# Redesigning a minibinder for a Mycoplasmopsis pullorum protein

The target is the NusB/RsmB/TIM44 domain-containing protein from Mycoplasmopsis pullorum.

Target sequence: MSNAPKLKNRRKLRKELVQVVYSFMLFNEKVNHLRAFEEFDFLDREQIEFLKYLENNQQFFQNLIIKFCDQNWPWDRIDPVVRAILLVACVEFFRISQPKIVINEAIEMVKSFFIPESLEVNKYAKFVNAVLQNIYKLLVIYESKELAKQQK

Starting binder: MEIDELIDELEELLEKNKHKAPRRVVKKMRKILEEAKSSGDSEESLKLVKEAVKAMIVFGLLDADEIESIVERILRFLRRR

Computed backbone of the complex, before any changes:
Amino acid sequence: MSNAPKLKNRRKLRKELVQVVYSFMLFNEKVNHLRAFEEFDFLDREQIEFLKYLENNQQFFQNLIIKFCDQNWPWDRIDPVVRAILLVACVEFFRISQPKIVINEAIEMVKSFFIPESLEVNKYAKFVNAVLQNIYKLLVIYESKELAKQQK
Amino acid sequence: MEIDELIDELEELLEKNKHKAPRRVVKKMRKILEEAKSSGDSEESLKLVKEAVKAMIVFGLLDADEIESIVERILRFLRRR
């Protein structure tokens, strides 16, 4: 087995970010990148910048997520680990131009964090997929409109 | 109760691995496990155990063998109910 370079692989980095964000969701708190740095010693500079970007835009991402939920589902009713997975995926949509990878990795995290064979795994995997597909479609439309404005 | 043995084991694993999570998270998981033990034999105990296990999985407090063993025991409880 060859050793990878000292760079953390993307999947591991994503799981670490979800772990950090989940710690704030457990307490119904806004993400705080400085507190995250104090509490988690594995965070690298890129991950801190990711969390800072999330922190600065968290309400916007929450509003996007809620937009595609049943209107009777307030933010606090969404399972805390699902909230963390969705928030991290939202940031990845803006920073990585590979949306199918972002969505697939979010679904795999649902499967790895929920107890297997529970009805919750299937429910939340479908929920995460539907929400993220719709968010991505909305972001594509927004980018198209901004490009059209620049050309006119 | 049989679920009490699982809760005791989870408490031991939590204390063994508590350095891998922030203190406030450990405190919350500890409280969840205490609540599960004190609630008796209701669906509430199993619900709380599943919640604690999920958190312990997210924070990497359980290795693969421990996860497999715990999941098997939870599934046995579900089949028996």
């Amino acid at each position: 087995m060859s050793n990878a370079p000292k760079l953390k692989n993307r999947r591991k980095l994503r799981k670490e970010l979800v772990q950090v964000v989940y710690s704030f969701m457990l307490f119904n708190e806004k993400v705080n990148h400085l507190r995250a740095f104090e509490e988690f010693d594995f965070l690298d500079r890129e991950q801190i910048e990711f969390l800072k970007y999330l922190e600065n835009n968290q309400q916007f991402f929450q509003n996007l997520i809620i937009k595609f939920c049943d209107q009777n589902w307030p933010w606090d009713r969404i399972d805390p680990v699902v909230r963390a997975i969705l928030l991290v995926a939202c940031v990845e949509f803006f920073r990585i131009s590979q949306p199918k990878i972002v969505i697939n990795e979010a679904i795999e995290m649902v499967k790895s964090f929920f107890i297997p064979e529970s009805l919750e795994v299937n429910k939340y995997a479908k929920f995460v997929n539907a929400v993220l597909q719709n968010i991505y479609k909305l972001l594509v439309i927004y980018e198209s409109k901004e490009l059209a404005k620049q050309q006119k | 109760m049989e679920i009490d043995e699982l809760i005791d084991e989870l408490e031991e694993l939590l204390e063994k691995n508590k350095h891998k999570a922030p203190r406030r998270v450990v405190k919350k998981m500890r409280k969840i496990l205490e609540e599960a033990k004190s609630s008796g034999d209701s669906e509430e105990s199993l619900k709380l155990v599943k919640e604690a296990v999920k958190a312990m999985i997210v924070f990497g407090l359980l290795d693969a063998d421990e996860i497999e063993s715990i999941v098997e025991r939870i599934l046995r409880f579900l089949r028996r109910r």

All structures and outcomes here come from comparing computed models, not from measurements.

## K54T

The binder's Lys54, on helix 3, forms a salt bridge with target Asp79 and rests against Val81 and Phe114. With threonine in its place, the predicted hold on the target loosens sharply.

Thr54 only grazes target Val81, Phe113 and Phe114. The starting design seems to rely on lysine's reach and charge, and it remains the current lead.

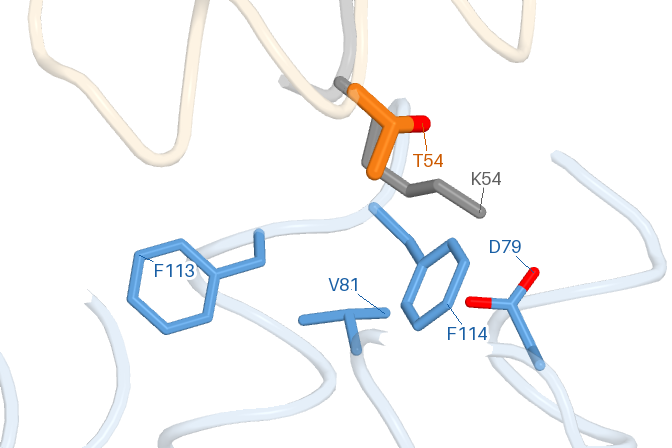
K54T, with the old side chain gray, the new one orange, and target Asp79, Val81, Phe113 and Phe114 blue. These views use one predicted model apiece and draw its polar contacts as dashes; the discussion ignores those that don't recur across predictions.

## R24Y+L75M

On helix 2, binder Arg24 pairs with target Glu29 and Glu39 and lies against Phe27 and Arg35. Leu75, on helix 4, brushes target Pro116 and Glu117. Relative to the current lead, this candidate is predicted to bind far worse.

Tyr24 touches target Phe27 and Glu39 but cannot form salt bridges, while Met75 stays peripheral. The lost charge is the likelier cause.

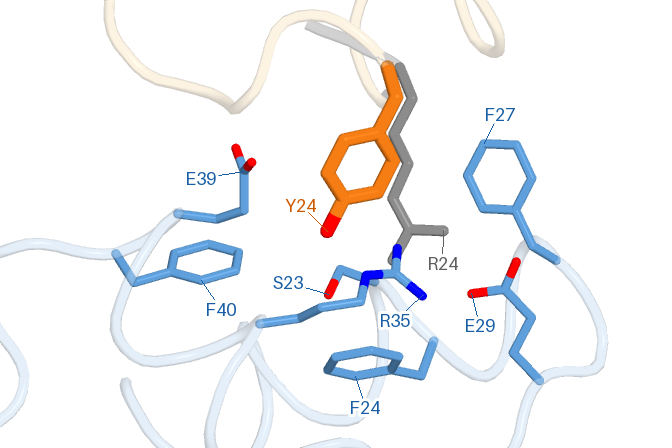
R24Y beside target Phe27, Glu29, Arg35 and Glu39.

## A55M+G60D

The binder's Ala55, on helix 3, touches target Tyr22, while Gly60 in the following loop has no lasting partner. This variant's computed binding is stronger than the current lead's, so both changes carry forward.

Met55 spans target Tyr22 and Leu26, and Asp60 makes no steady contact. Covering more hydrophobic surface plausibly helps, though neither change is tested alone.

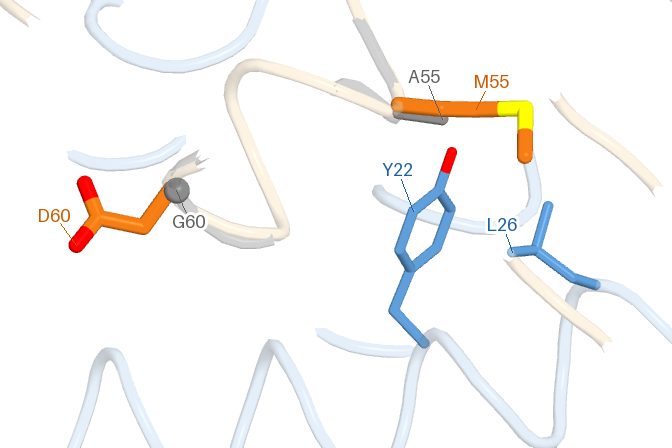
A55M+G60D with target Tyr22 and Leu26.

## R24W+I74V

Binder Arg24 pairs with target Glu29 and Glu39, and Ile74 on helix 4 leans on target Ile115. With tryptophan and valine there, the modelled grip weakens.

Trp24 meets target Phe27 and Glu39 without the salt bridges, and Val74 loses touch with the target. Either loss could contribute, and neither change is kept.

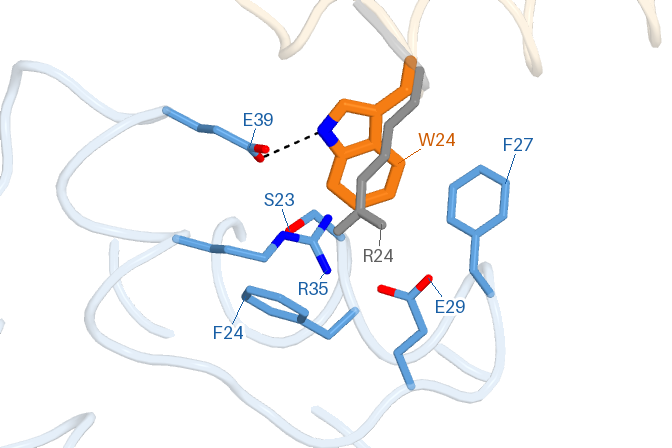
R24W near target Phe27, Glu29, Arg35 and Glu39.

## I57L+I74V+L78E

The binder's Ile57, on helix 3, contacts target Phe113. On helix 4, Ile74 and Leu78 meet target Ile115 and Glu117, respectively. This candidate is expected to bind better than the current lead, and replaces it.

Leu57 only skims the target, Val74 reaches target Ile115 this time, and Glu78 has no steady partner. Nearby, binder Arg79 gains a salt bridge to target Glu117, which may explain the benefit, but no single change can claim it.

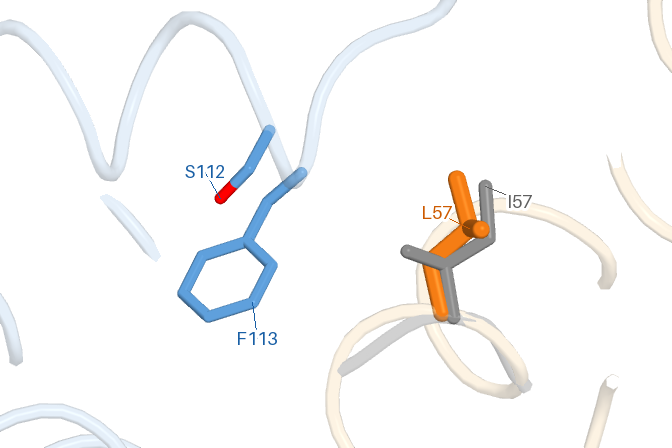
I57L next to target Ser112 and Phe113.

## P22L+R24Y+V25Y

Pro22, in a binder loop, sits against target Glu39 and Phe40. On helix 2, Arg24 pairs with target Glu29 and Val25 touches target Leu26. Predicted binding for this variant is far weaker than the current lead's.

Tyr24 and Tyr25 hydrogen-bond to target Glu39 and Ser23, respectively, but the salt bridge disappears, and binder Leu22 and Phe59 both miss target Phe40. The new bonds apparently cannot compensate.

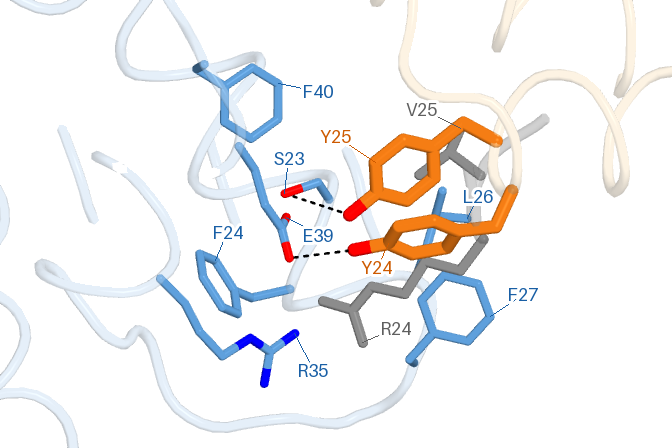
R24Y+V25Y among target Ser23, Leu26, Phe27, Glu39 and Phe40.

## R24Y+F59I

Besides Arg24, the partner of target Glu29, this candidate changes Phe59 on helix 3, which nestles among target Gln19, Tyr22, Ser23 and Phe40. With both changes present, the computed hold loosens greatly.

Tyr24 hydrogen-bonds to target Arg35. Ile59 bonds to target Gln19 through its backbone but packs only against Tyr22. Losing both a charge pair and a broad aromatic contact probably explains the drop.

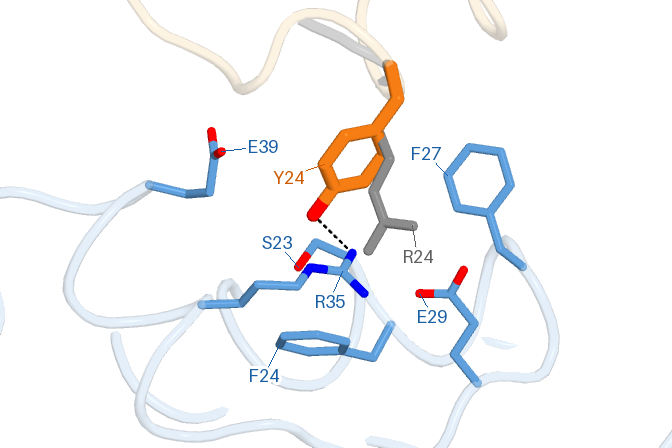
R24Y facing target Phe27, Glu29, Arg35 and Glu39.

## R24Y+K28R+D60W

Binder Arg24 bridges to target Glu29, its helix neighbour Lys28 lies across target Leu26 and Phe27, and Asp60 grazes target Gln19. Against the current lead, this trio is predicted to bind much worse.

Arg28 hydrogen-bonds to the backbone of target Leu26, and Trp60 reaches target Lys12, Lys15 and Glu16. Despite those additions, Tyr24 again lacks the salt bridge, making it the recurring suspect.

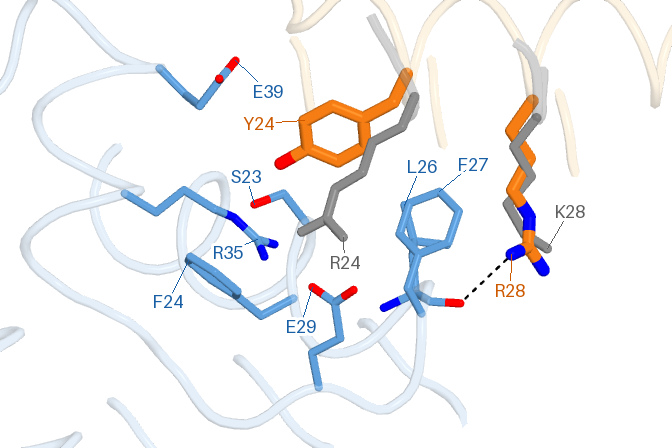
R24Y+K28R with target Leu26, Phe27, Glu29 and Glu39.

## K54I+F59Y+L75K

In the current lead, Lys54 pairs with target Asp79, Phe59 sits by target Gln19 and Ser23, and Leu75 touches target Ile115. This variant's modelled binding is on par with the lead's, so it is not adopted.

Ile54 gives up the salt bridge but still touches target Phe114. Tyr59 hydrogen-bonds to the target backbone at Gln19 and Ser23, while binder Lys75 and Lys50 pair with target Glu117 and Glu120. Gains and losses may cancel.

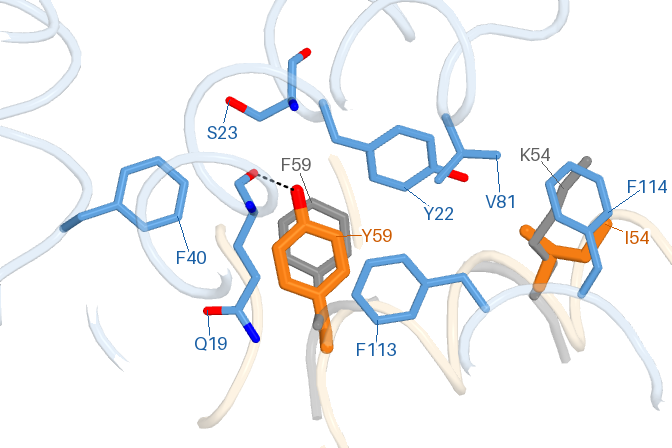
F59Y+K54I with target Gln19, Tyr22, Ser23 and Phe114.

## K28L+K54T+F59Y

The binder's Lys28 covers target Leu26 and Phe27, Lys54 bridges to target Asp79, and Phe59 packs around target Tyr22. With all three changed, the predicted grip holds about steady, and the current lead stays.

Leu28 keeps the same partners, Thr54 hydrogen-bonds to the backbone of target Phe113, and Tyr59 repeats its backbone bonds. These, with a bridge from binder Lys50 to target Glu120, may offset the loss of Lys54.

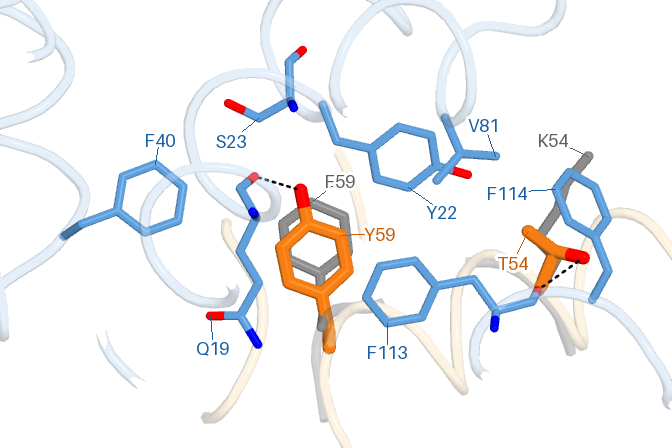
F59Y+K54T with target Gln19, Ser23, Phe113 and Phe114.

## K28V+K54E+F59L

The same binder residues change again: Lys28 beside target Leu26 and Phe27, Lys54 beside target Asp79, and Phe59 beside target Tyr22. Relative to the current lead, this combination is expected to bind worse.

Val28 retains only target Phe27, Leu59 packs only against target Tyr22, and Glu54 approaches the like charge of target Glu120. Repulsion and thinner packing are both plausible causes.

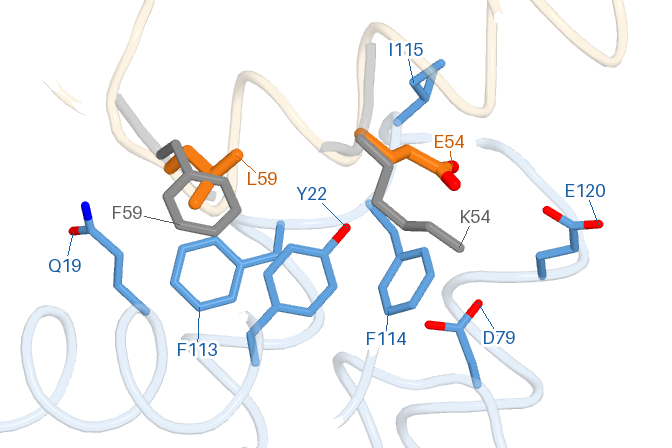
K54E+F59L near target Gln19, Tyr22, Asp79 and Glu120.

## P22M

Pro22, just before the binder's helix 2, rests on target Glu39 and Phe40. The methionine variant's computed binding is weaker than the current lead's.

Met22 keeps those partners and adds target Ser23, but binder Phe59 loses target Ser23 and Phe40. The longer side chain may compete with Phe59 for space, and proline's rigidity may also matter.

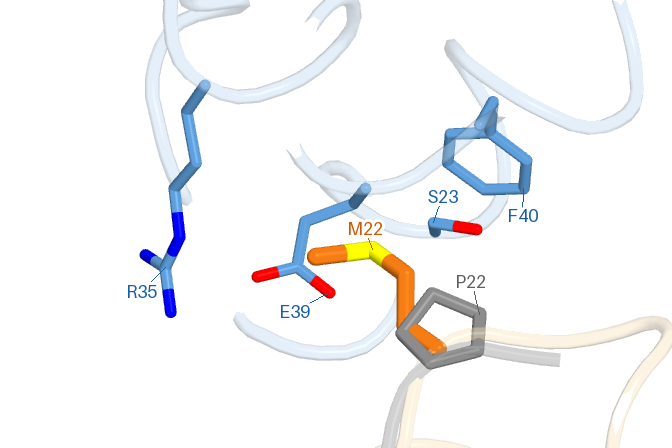
P22M beside target Ser23, Arg35, Glu39 and Phe40.

## K54A+V58L+L75W

Val58, on helix 3, fits among target Gln19, Tyr22 and Phe113. Binder Lys54 pairs with target Asp79, and Leu75 meets target Ile115. Once these changes are in, the predicted hold slackens markedly.

Leu58 keeps valine's contacts, but Ala54 hardly reaches the target and Trp75 finds no steady partner. Binder Met55 also leaves target Tyr22 and Leu26, so the damage probably has several sources.

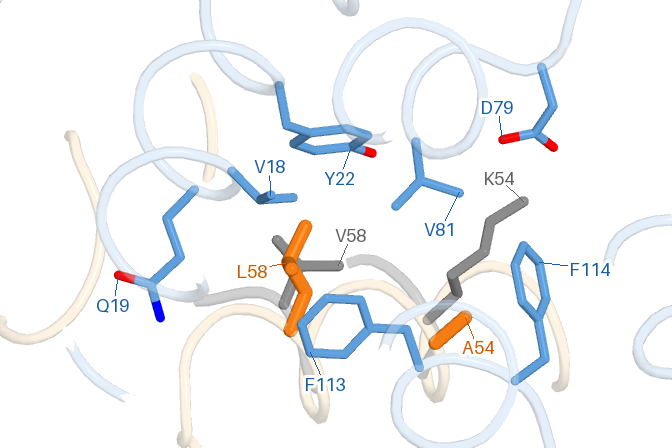
V58L+K54A among target Gln19, Tyr22, Asp79 and Phe113.

## L57K

The binder's Leu57 makes only glancing contact with target Ser112 and Phe113. With lysine there, the design is predicted to bind better and becomes the current lead.

Lys57 hydrogen-bonds to the backbone of both residues and lies against target Phe113, which binder Lys54 now touches too. A target helix ends here, and its exposed carbonyl oxygens likely suit a positive amine on a long, flexible arm.

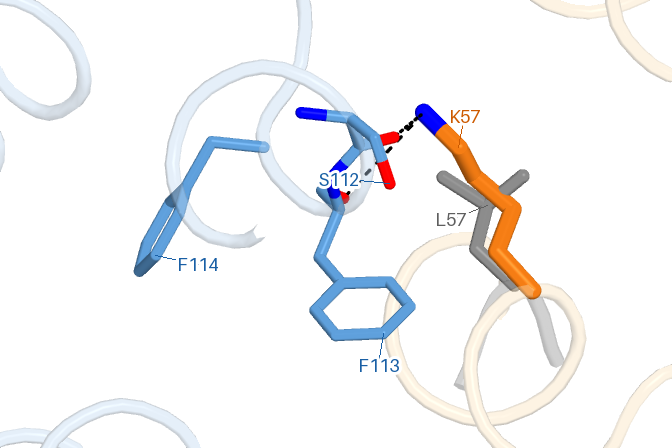
L57K with target Ser112, Phe113 and Phe114.

## V25D+V58M+F59L

Binder Val25 touches target Leu26, Val58 makes a backbone hydrogen bond to target Gln19, and Phe59 contacts target Gln19, Tyr22, Ser23, Leu26 and Phe40. Modelled binding for this variant is far weaker than the current lead's.

Asp25 trades its packing for a hydrogen bond to target Ser23, Met58 exchanges target Gln19 for Val81, and Leu59 packs only against target Tyr22. The hydrophobic centre of the interface seems to be less well covered.

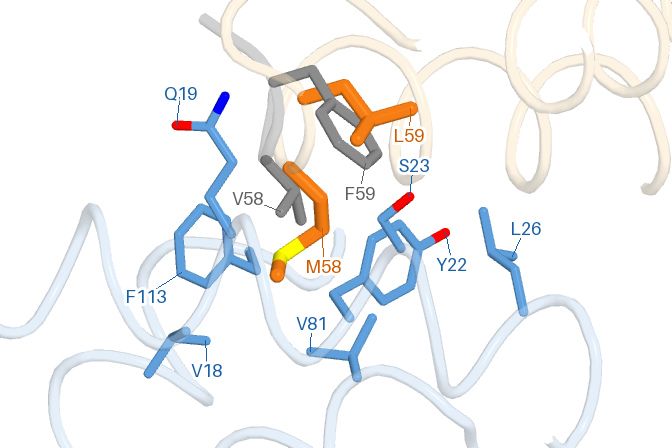
V58M+F59L among target Gln19, Tyr22, Leu26, Val81 and Phe113.

## P22Y+R24Q+F59S

The binder's Pro22 and Phe59 share target Phe40, while Arg24 pairs with target Glu29. With all three replaced, the hold is expected to loosen.

Tyr22 adds a hydrogen bond to target Arg35, but Gln24 keeps only target Phe27, and Ser59 offers just a backbone bond to target Gln19. The missing charge and ring probably outweigh the gain.

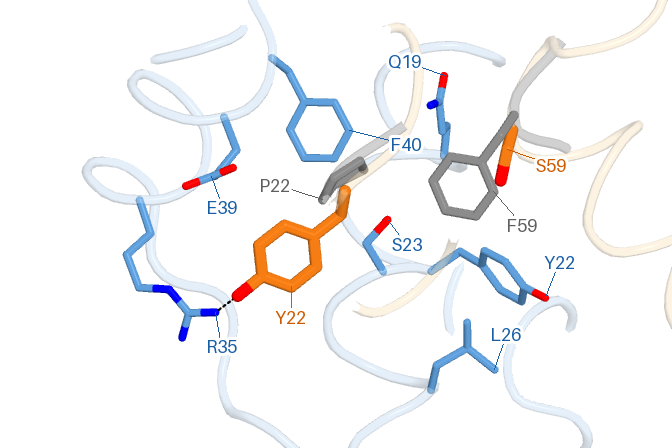
F59S+P22Y with target Gln19, Tyr22, Arg35 and Phe40.

## S42D+K54T+R81I

Binder Ser42, on helix 3, and the terminal Arg81 have no lasting target contacts. Lys54 pairs with target Asp79 and touches Phe113 and Phe114. This candidate is predicted to bind about as well as the current lead, which stays.

Asp42 and Ile81 remain off the interface. Thr54 bonds to the backbone of target Phe113 and binder Lys50 pairs with target Glu120. Neither interaction appears with K54T in the starting design, which may explain the different outcome.

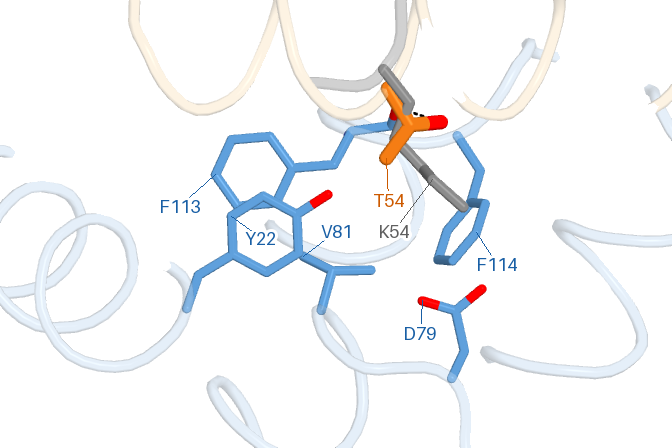
K54T near target Asp79, Val81, Phe113 and Phe114.

## The final design

The best design carries A55M+I57K+G60D+I74V+L78E. It is predicted to bind far better than the start, with a confidently modelled interface.

Final binder: MEIDELIDELEELLEKNKHKAPRRVVKKMRKILEEAKSSGDSEESLKLVKEAVKMMKVFDLLDADEIESIVERVLRFERRR

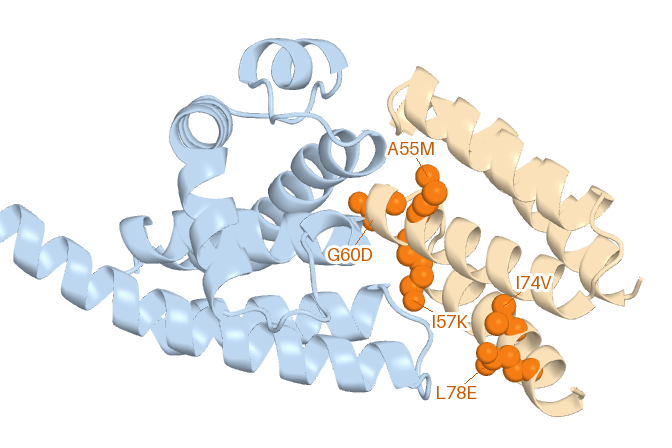
The final complex, with the target pale blue, the binder pale orange and the changed side chains as orange spheres.

## What this target wants

The predictions favor a hydrophobic centre on binder helix 3, with Met55, Val58 and an aromatic ring at 59 covering target Gln19, Tyr22, Leu26 and Phe113. Tyrosine at 59 appears tolerated, whereas every candidate with leucine, isoleucine or serine there fares worse, always alongside other changes.

Around that centre, they favor positive side chains: Arg24 for target Glu29, Arg79 for target Glu117, and Lys57 for the target backbone at Ser112 and Phe113. Lys57 is the only gain isolated to one change. Lys54 suits target Asp79, although threonine or isoleucine can serve when other contacts appear. In the final model, binder Asp60 also pairs with target Lys15, while Val74 and Leu75 cover target Ile115.

The predictions argue against aromatic residues at binder position 24, larger replacements for Pro22 and, less directly, alanine or glutamate at 54. They favor adding contacts in ways that preserve both the ring at 59 and the salt bridge at 24.